Student: The target is a tetratricopeptide repeat protein from Nocardioidaceae, or possibly one domain of it, and the design is a 69-residue minibinder. What is the binding site like?

Target: MTIWMKPTLTEESIAAMEPLDAFRYAEELLDSRFPREAVRVLSPLAELEPNNAAVWELLGRAHFAAAHLGPAEDAFRTLTSLEPTNAWAHTALGLALDRQSRHREGAVHHRLAAAMGASDRDGTRVALVDRPGT

Starting binder: SSRRRRLLEALLRIARRSRGDLQEIVLEAKKVMMASDDDDEAEIAVAFLSAARQGQAEEFAEEELRRVA

Folding the sequences together gives this model.
């Protein structure tokens, strides 16, 4: 379902959602350019399912889109801990660190991503950086 | 040099303890990379991880240790 208007979310409605429904709704919110609302749905889901890498990936993407760079970094660190060989995750963490001008720390993760087979044509940079929409 | 030897010995221990588990190798090697500010050590660690991805982490570390002896 395409979300045309910013939804109104309550703590009660978020808490009532089944985890899979919450995840799919958060995906739709992020795709519809409502990253702050996606964060509100995903944050309690990440507490409920702390070993679910997909939740941490989406939470990190939502925080990054909302320009919450510290929280995005934290989510991507959790993702790299759950999936140490995930080149996409290391690129995303490196980008979050770069946006905070922490380029030396970011470089470690860009190197890890490269060692795991990442390239510039990986989808990560496009998914995180191209927010203005061309 | 002694720094290069110590790094390679640490990487060899990681490779042997991990028994080819790439995820464990990367997680432990990341800790070593985060502790180092040296570009040469970073290049060695990346080469080790590239070898690990090919299932050759232990062989890489052993070969490099022979070159420092």
């Amino acid at each position: 379902m395409t979300i045309w208007m910013k939804p109104t979310l309550t703590e009660e409605s978020i808490a009532a959602m089944e985890p899979l429904d919450a995840f799919r709704y958060a995906e739709e919110l992020l795709d519809s350019r409502f990253p702050r609302e996606a964060v509100r749905v995903l944050s309690p889901l990440a507490e409920l399912e702390p070993n679910n890498a997909a939740v941490w990936e989406l939470l990190g993407r939502a925080h990054f889109a909302a320009a919450h760079l510290g929280p995005a970094e934290d989510a991507f660190r959790t993702l790299t801990s759950l999936e140490p060989t995930n080149a996409w995750a290391h690129t995303a963490l490196g980008l979050a660190l770069d946006r905070q001008s922490r380029h030396r720390e970011g470089a470690v993760h860009h190197r890890l991503a490269a060692a795991m087979g990442a390239s510039d044509r990986d989808g990560t940079r496009v998914a995180l950086v191209d927010r203005p929409g061309t | 040099s002694s720094r290069r030897r110590r790094l390679l010995e640490a990487l060899l221990r990681i490779a042997r303890r991990s028994r080819g588990d790439l995820q464990e190798i990367v997680l432990e090697a990341k800790k070593v990379m985060m502790a180092s500010d040296d570009d040469d050590e970073a290049e060695i660690a990346v080469a080790f991880l590239s070898a690990a991805r090919q299932g050759q982490a232990e062989e890489f570390a052993e070969e490099e240790l022979r070159r420092v002896a």

Tutor: One target helix presents a largely nonpolar face made of Val108, Leu112, Ala115 and Met116, bordered by Arg104 and Arg111. A nearby loop adds Pro84 and Thr85. The binder lays its second and third helices against this surface. All structures and binding effects here are inferred by computation, not measured. Each round compares a replacement with the parent, meaning the best design so far.

Student: Should V26Y be avoided in the binder?

Tutor: Yes, predicted binding drops sharply. Val26, on the binder's second helix, rests against the target's Pro84 and Met116, where loop and helix come together. With tyrosine there is no reliable bound arrangement, which suggests that the space cannot take a large aromatic ring.

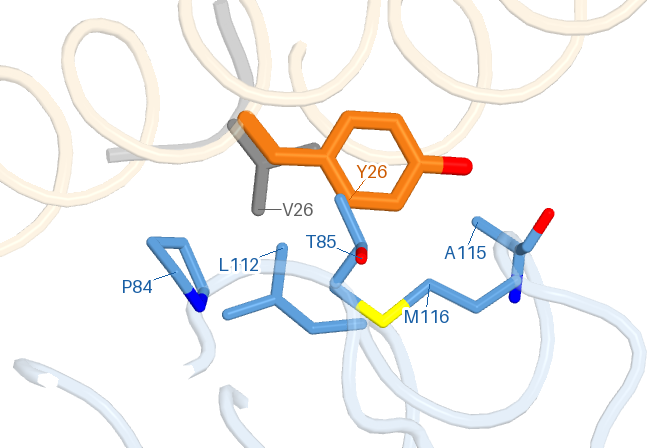
V26Y, with the old side chain in gray, the new one in orange, and target residues including Pro84 and Met116 in blue. In every panel, a dashed line is a polar contact in that particular model; the description keeps to bonds found in a majority of the models.

Student: Should L22F go into affinity maturation?

Tutor: No, it is predicted to undermine binding badly. Binder Leu22, also on the second helix, lies against target Thr85, and the variant cannot be placed with confidence. Phenylalanine is still hydrophobic, so its bulk or rigid shape may be the trouble.

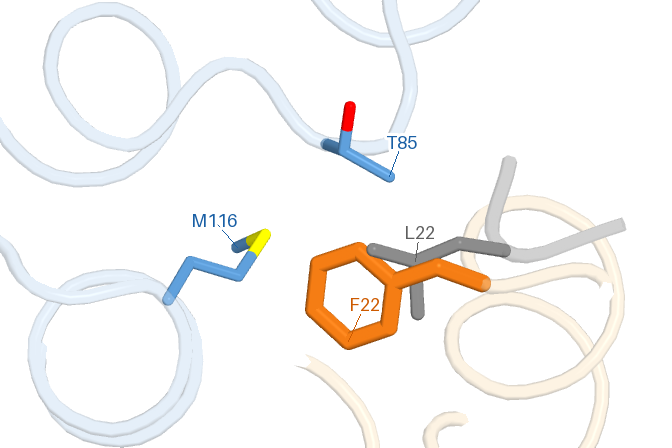
L22F beside target Thr85 and Met116.

Student: What's L22Y likely to do to binding?

Tutor: It is expected to diminish it greatly. Leucine's contact with target Thr85 again gives way to an uncertain placement. Adding a hydroxyl to the ring rescues nothing, so both replacements point to a poor fit for aromatics here.

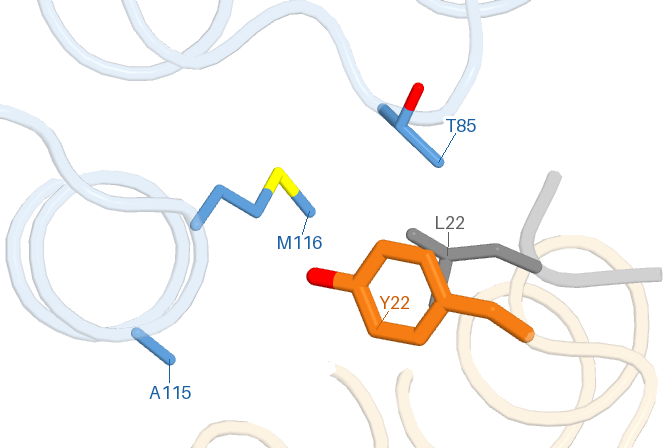
L22Y with target Thr85, Ala115 and Met116.

Student: How does V26I change affinity for the target?

Tutor: It lowers the predicted affinity a great deal. Isoleucine keeps valine's branched, nonpolar character and adds just one carbon, yet no dependable complex emerges. Together with the tyrosine result, this suggests very little spare room beside target Pro84 and Met116.

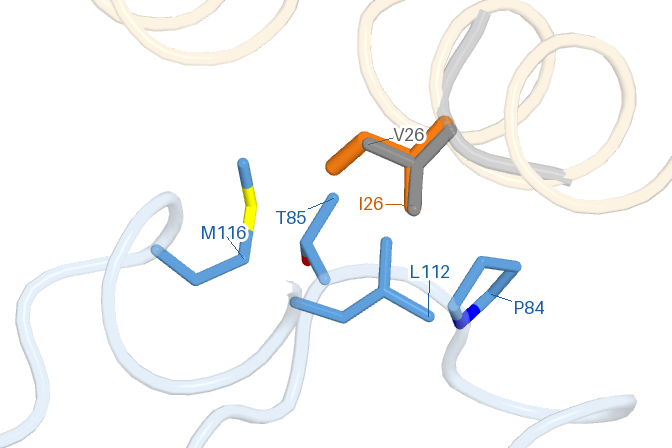
V26I laid onto the parent's pose, near target Pro84, Thr85, Leu112 and Met116.

Student: I need a binder at least as good as the parent. Does L49N clear that bar?

Tutor: No, it is predicted to fall far short. Leu49, on the binder's third helix, only grazes target Leu112, Ala115 and Met116, and the variant has no clear docking position. Such light contact hardly explains the loss. Perhaps leucine also supports the binder's own fold, which the polar, helix-disfavoring asparagine would do poorly.

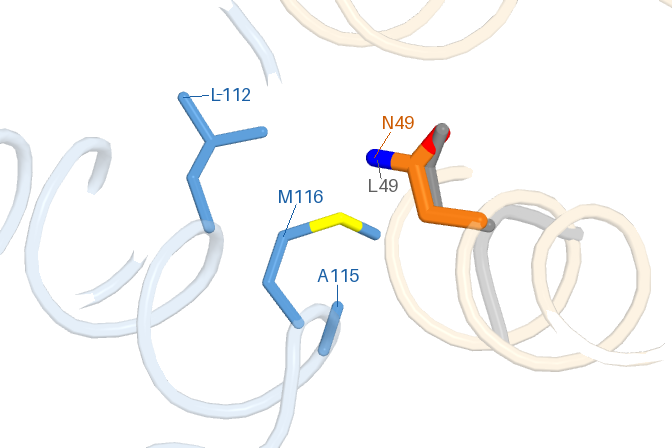
L49N superimposed on the parent's pose, facing target Leu112, Ala115 and Met116.

Student: Is L27Q worth synthesizing if I want a design predicted to bind more tightly?

Tutor: No, it is predicted to bind worse. Leu27, on the binder's second helix, touches target Ser81 and Pro84, while glutamine leaves the binding position unsettled. This parent may depend on nonpolar cover at that spot. The starting design remains the parent.

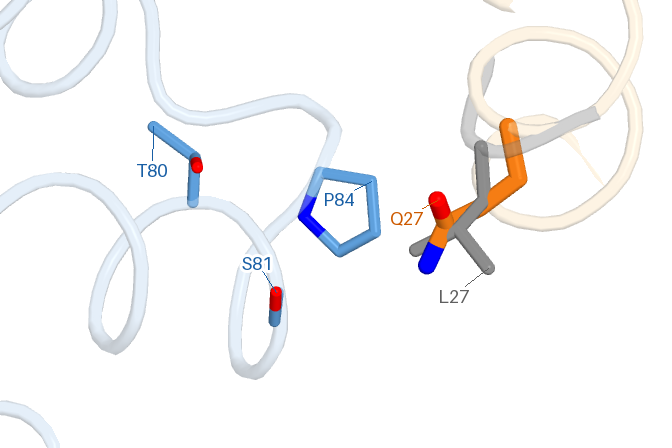
L27Q next to target Thr80, Ser81 and Pro84.

Student: Should I avoid Q23I?

Tutor: Not necessarily; it is predicted to be neutral. Gln23, on the binder's second helix, leans on target Pro84, and isoleucine does the same. Extra hydrophobicity seems to buy nothing there, so the parent stays.

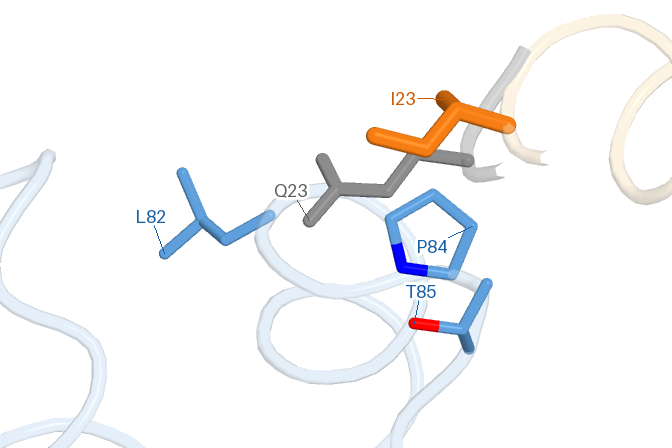
Q23I with target Leu82, Pro84 and Thr85.

Student: Does Q23N belong in affinity maturation?

Tutor: Yes, it boosts predicted binding greatly, and this variant becomes the parent. Asparagine keeps the contact with target Pro84, while elsewhere binder Asp37 gains a salt bridge to target Arg104. The shorter side chain may let the whole binder seat a little differently, but the local contact alone doesn't explain the gain.

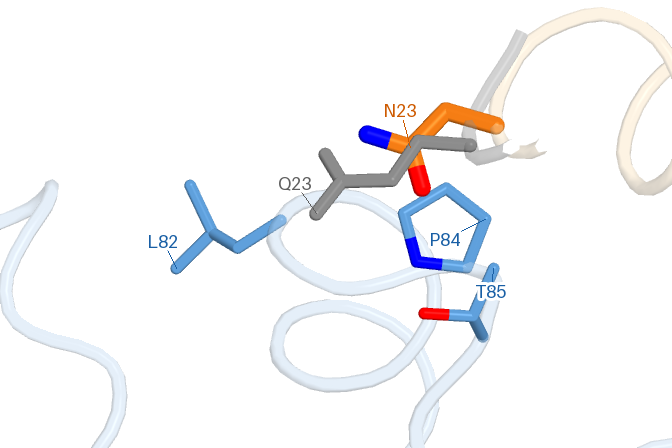
Q23N with target Leu82, Pro84 and Thr85.

Student: What's S50R likely to do to binding?

Tutor: It is expected to enhance it. Ser50, on the binder's third helix, scarcely reaches target Ala115, whereas arginine settles against it. Alanine offers no charged partner, so the benefit plausibly comes from arginine's long hydrocarbon stem. The parent now carries Q23N+S50R.

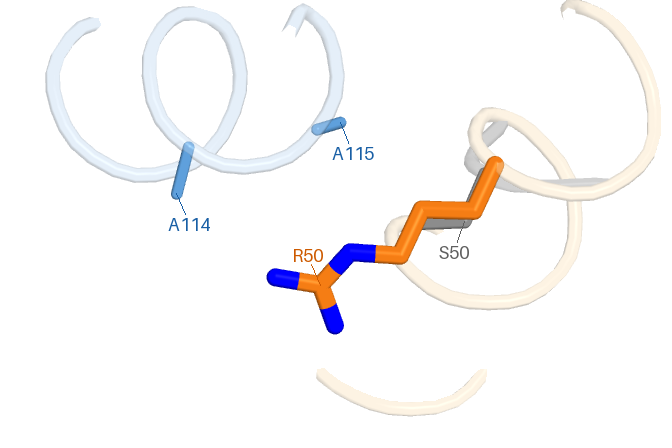
S50R beside target Ala114 and Ala115.

Student: How does N23R change affinity?

Tutor: It leaves the predicted affinity about unchanged. Arginine retains the contact with target Pro84 and adds a hydrogen bond to the backbone of target Leu82. The cost of ordering a flexible side chain and stripping away its water may cancel that bond's value. The parent keeps Asn23.

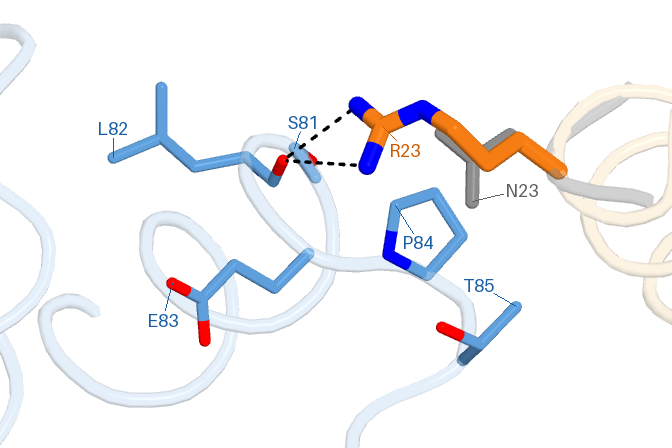
N23R alongside the target stretch from Ser81 to Thr85.

Student: Does K30Q at least match the parent?

Tutor: Yes, and it is predicted to surpass it. Lys30, on the binder's second helix, lies against target Leu112; glutamine holds that contact and also meets target His109. A neutral amide may be easier than a positive charge to tuck against this partly nonpolar surface. K30Q joins the parent.

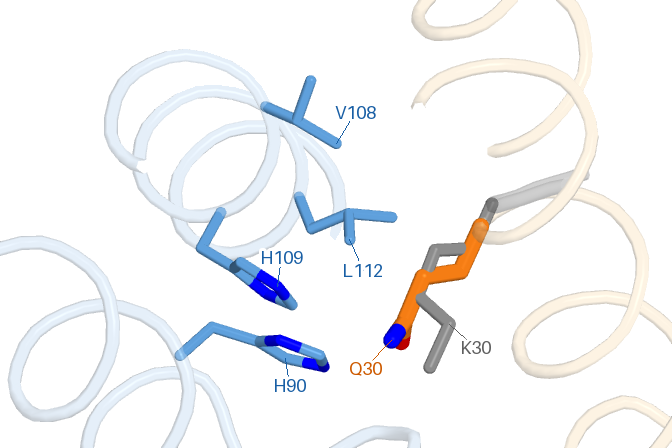
K30Q among target His90, Val108, His109 and Leu112.

Student: Would M33I be worth making if my goal is higher predicted affinity?

Tutor: No, it is expected to bind much worse. Met33, on the binder's second helix, spans target Val108 and Leu112. Isoleucine reaches only Val108, and binder Gln30 also loses touch with target His109. Methionine's long, flexible chain seems to provide a fit that a shorter, branched one cannot.

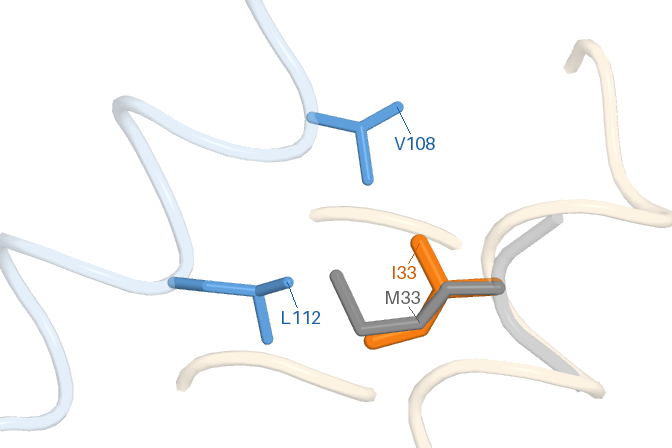
M33I, with the parent laid onto the variant's pose, near target Val108 and Leu112.

Student: On the current parent, should L27Q be avoided?

Tutor: Not necessarily; in this round the prediction is neutral. Binder Leu27 now touches only target Pro84, and glutamine preserves that contact. The same replacement hurt the starting design, so the interface may have come to rely less on this position. With no gain, the parent retains leucine.

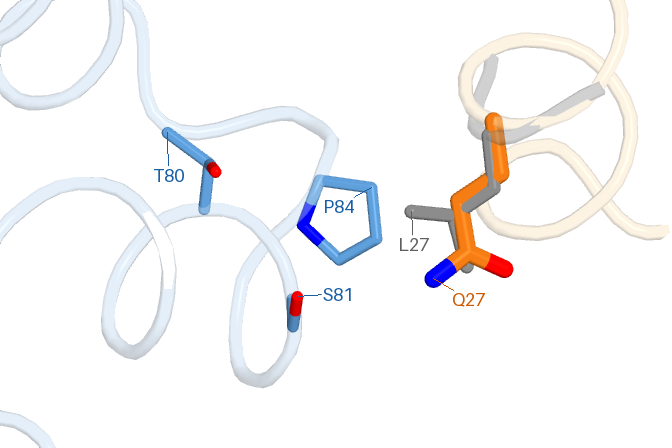
L27Q with target Thr80, Ser81 and Pro84.

Student: Should D39E go into affinity maturation?

Tutor: It's optional; predicted binding seems unaffected. Asp39, on the binder's third helix, forms a salt bridge with target Arg111. Glutamate has the same charge on a longer arm, but makes no lasting contact with the target. The bridge may contribute little, and the parent is unchanged.

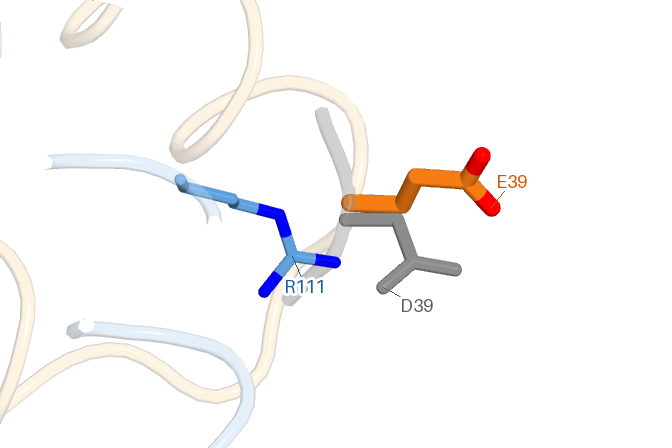
D39E and target Arg111.

Student: And what's D39K likely to do?

Tutor: Likely nothing to predicted binding. Lysine reverses the charge, gives up the bridge to target Arg111 and finds no steady partner. This supports the idea that the pair is dispensable, perhaps because water competes well for both charges. Asp39 stays in the parent.

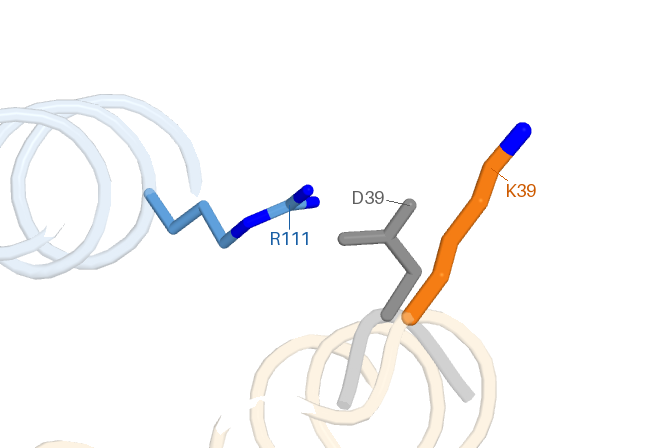
D39K and target Arg111.

Student: How does L49K affect affinity?

Tutor: It lowers the predicted affinity severely. In this parent, Leu49 rests on target Ala115, and with lysine the binder has no trustworthy placement. Both a polar and a charged replacement fare badly here, which suggests a need for a nonpolar side chain, whether for the interface or for the fold.

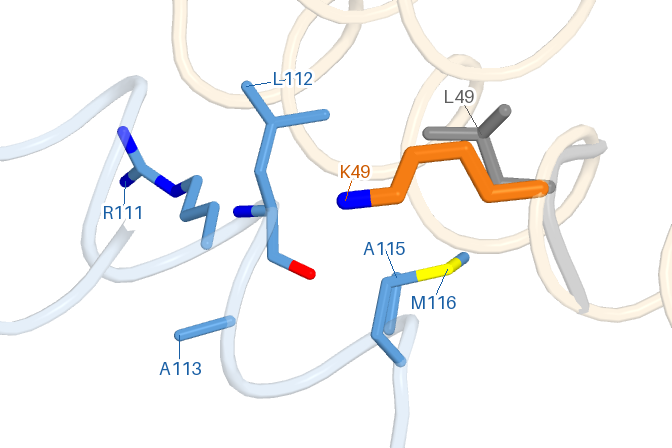
L49K laid onto the parent's pose, near target residues including Leu112, Ala115 and Met116.

Student: Which design ranks highest overall?

Tutor: The one carrying Q23N+K30Q+S50R. It is predicted to bind far better than the start, with a confidently modelled interface.

Its sequence: SSRRRRLLEALLRIARRSRGDLNEIVLEAQKVMMASDDDDEAEIAVAFLRAARQGQAEEFAEEELRRVA

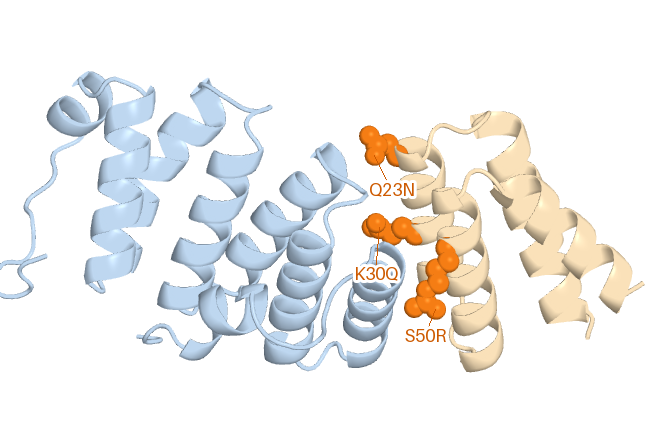
The whole final complex, with the target in pale blue, the binder in pale orange and the side chains of Q23N+K30Q+S50R as orange spheres.

Student: So what does this target want from a binder?

Tutor: The predictions favor a closely fitted, mostly nonpolar surface. On the binder's second helix, that means Leu22 against target Thr85, a small Val26 against Pro84 and Met116, and a flexible Met33 across Val108 and Leu112. On the third, it means a hydrophobic Leu49 against target Ala115.

Around these, they favor neutral amides on the binder: a short Asn23 by target Pro84, where arginine does about as well, and Gln30 by target His109 and Leu112. Binder Arg50 is preferred to serine, although its contact with Ala115 is not a clear feature of the final complex. Binder Met34, Ser36, Asp37, Ala42, Val46 and Arg53 also meet the target, but no round tests what they need.

Student: And what should a designer avoid?

Tutor: In the binder, the predictions disfavor aromatic rings at 22, side chains larger than valine at 26, isoleucine at 33, and polar or charged residues at 49. Leucine is the safer choice at 27, since tolerance for glutamine depends on the parent. They also give little reason to chase an extra hydrogen bond at 23 or guard the salt bridge at 39. On this surface, they reward the size and shape of the contacting side chains more.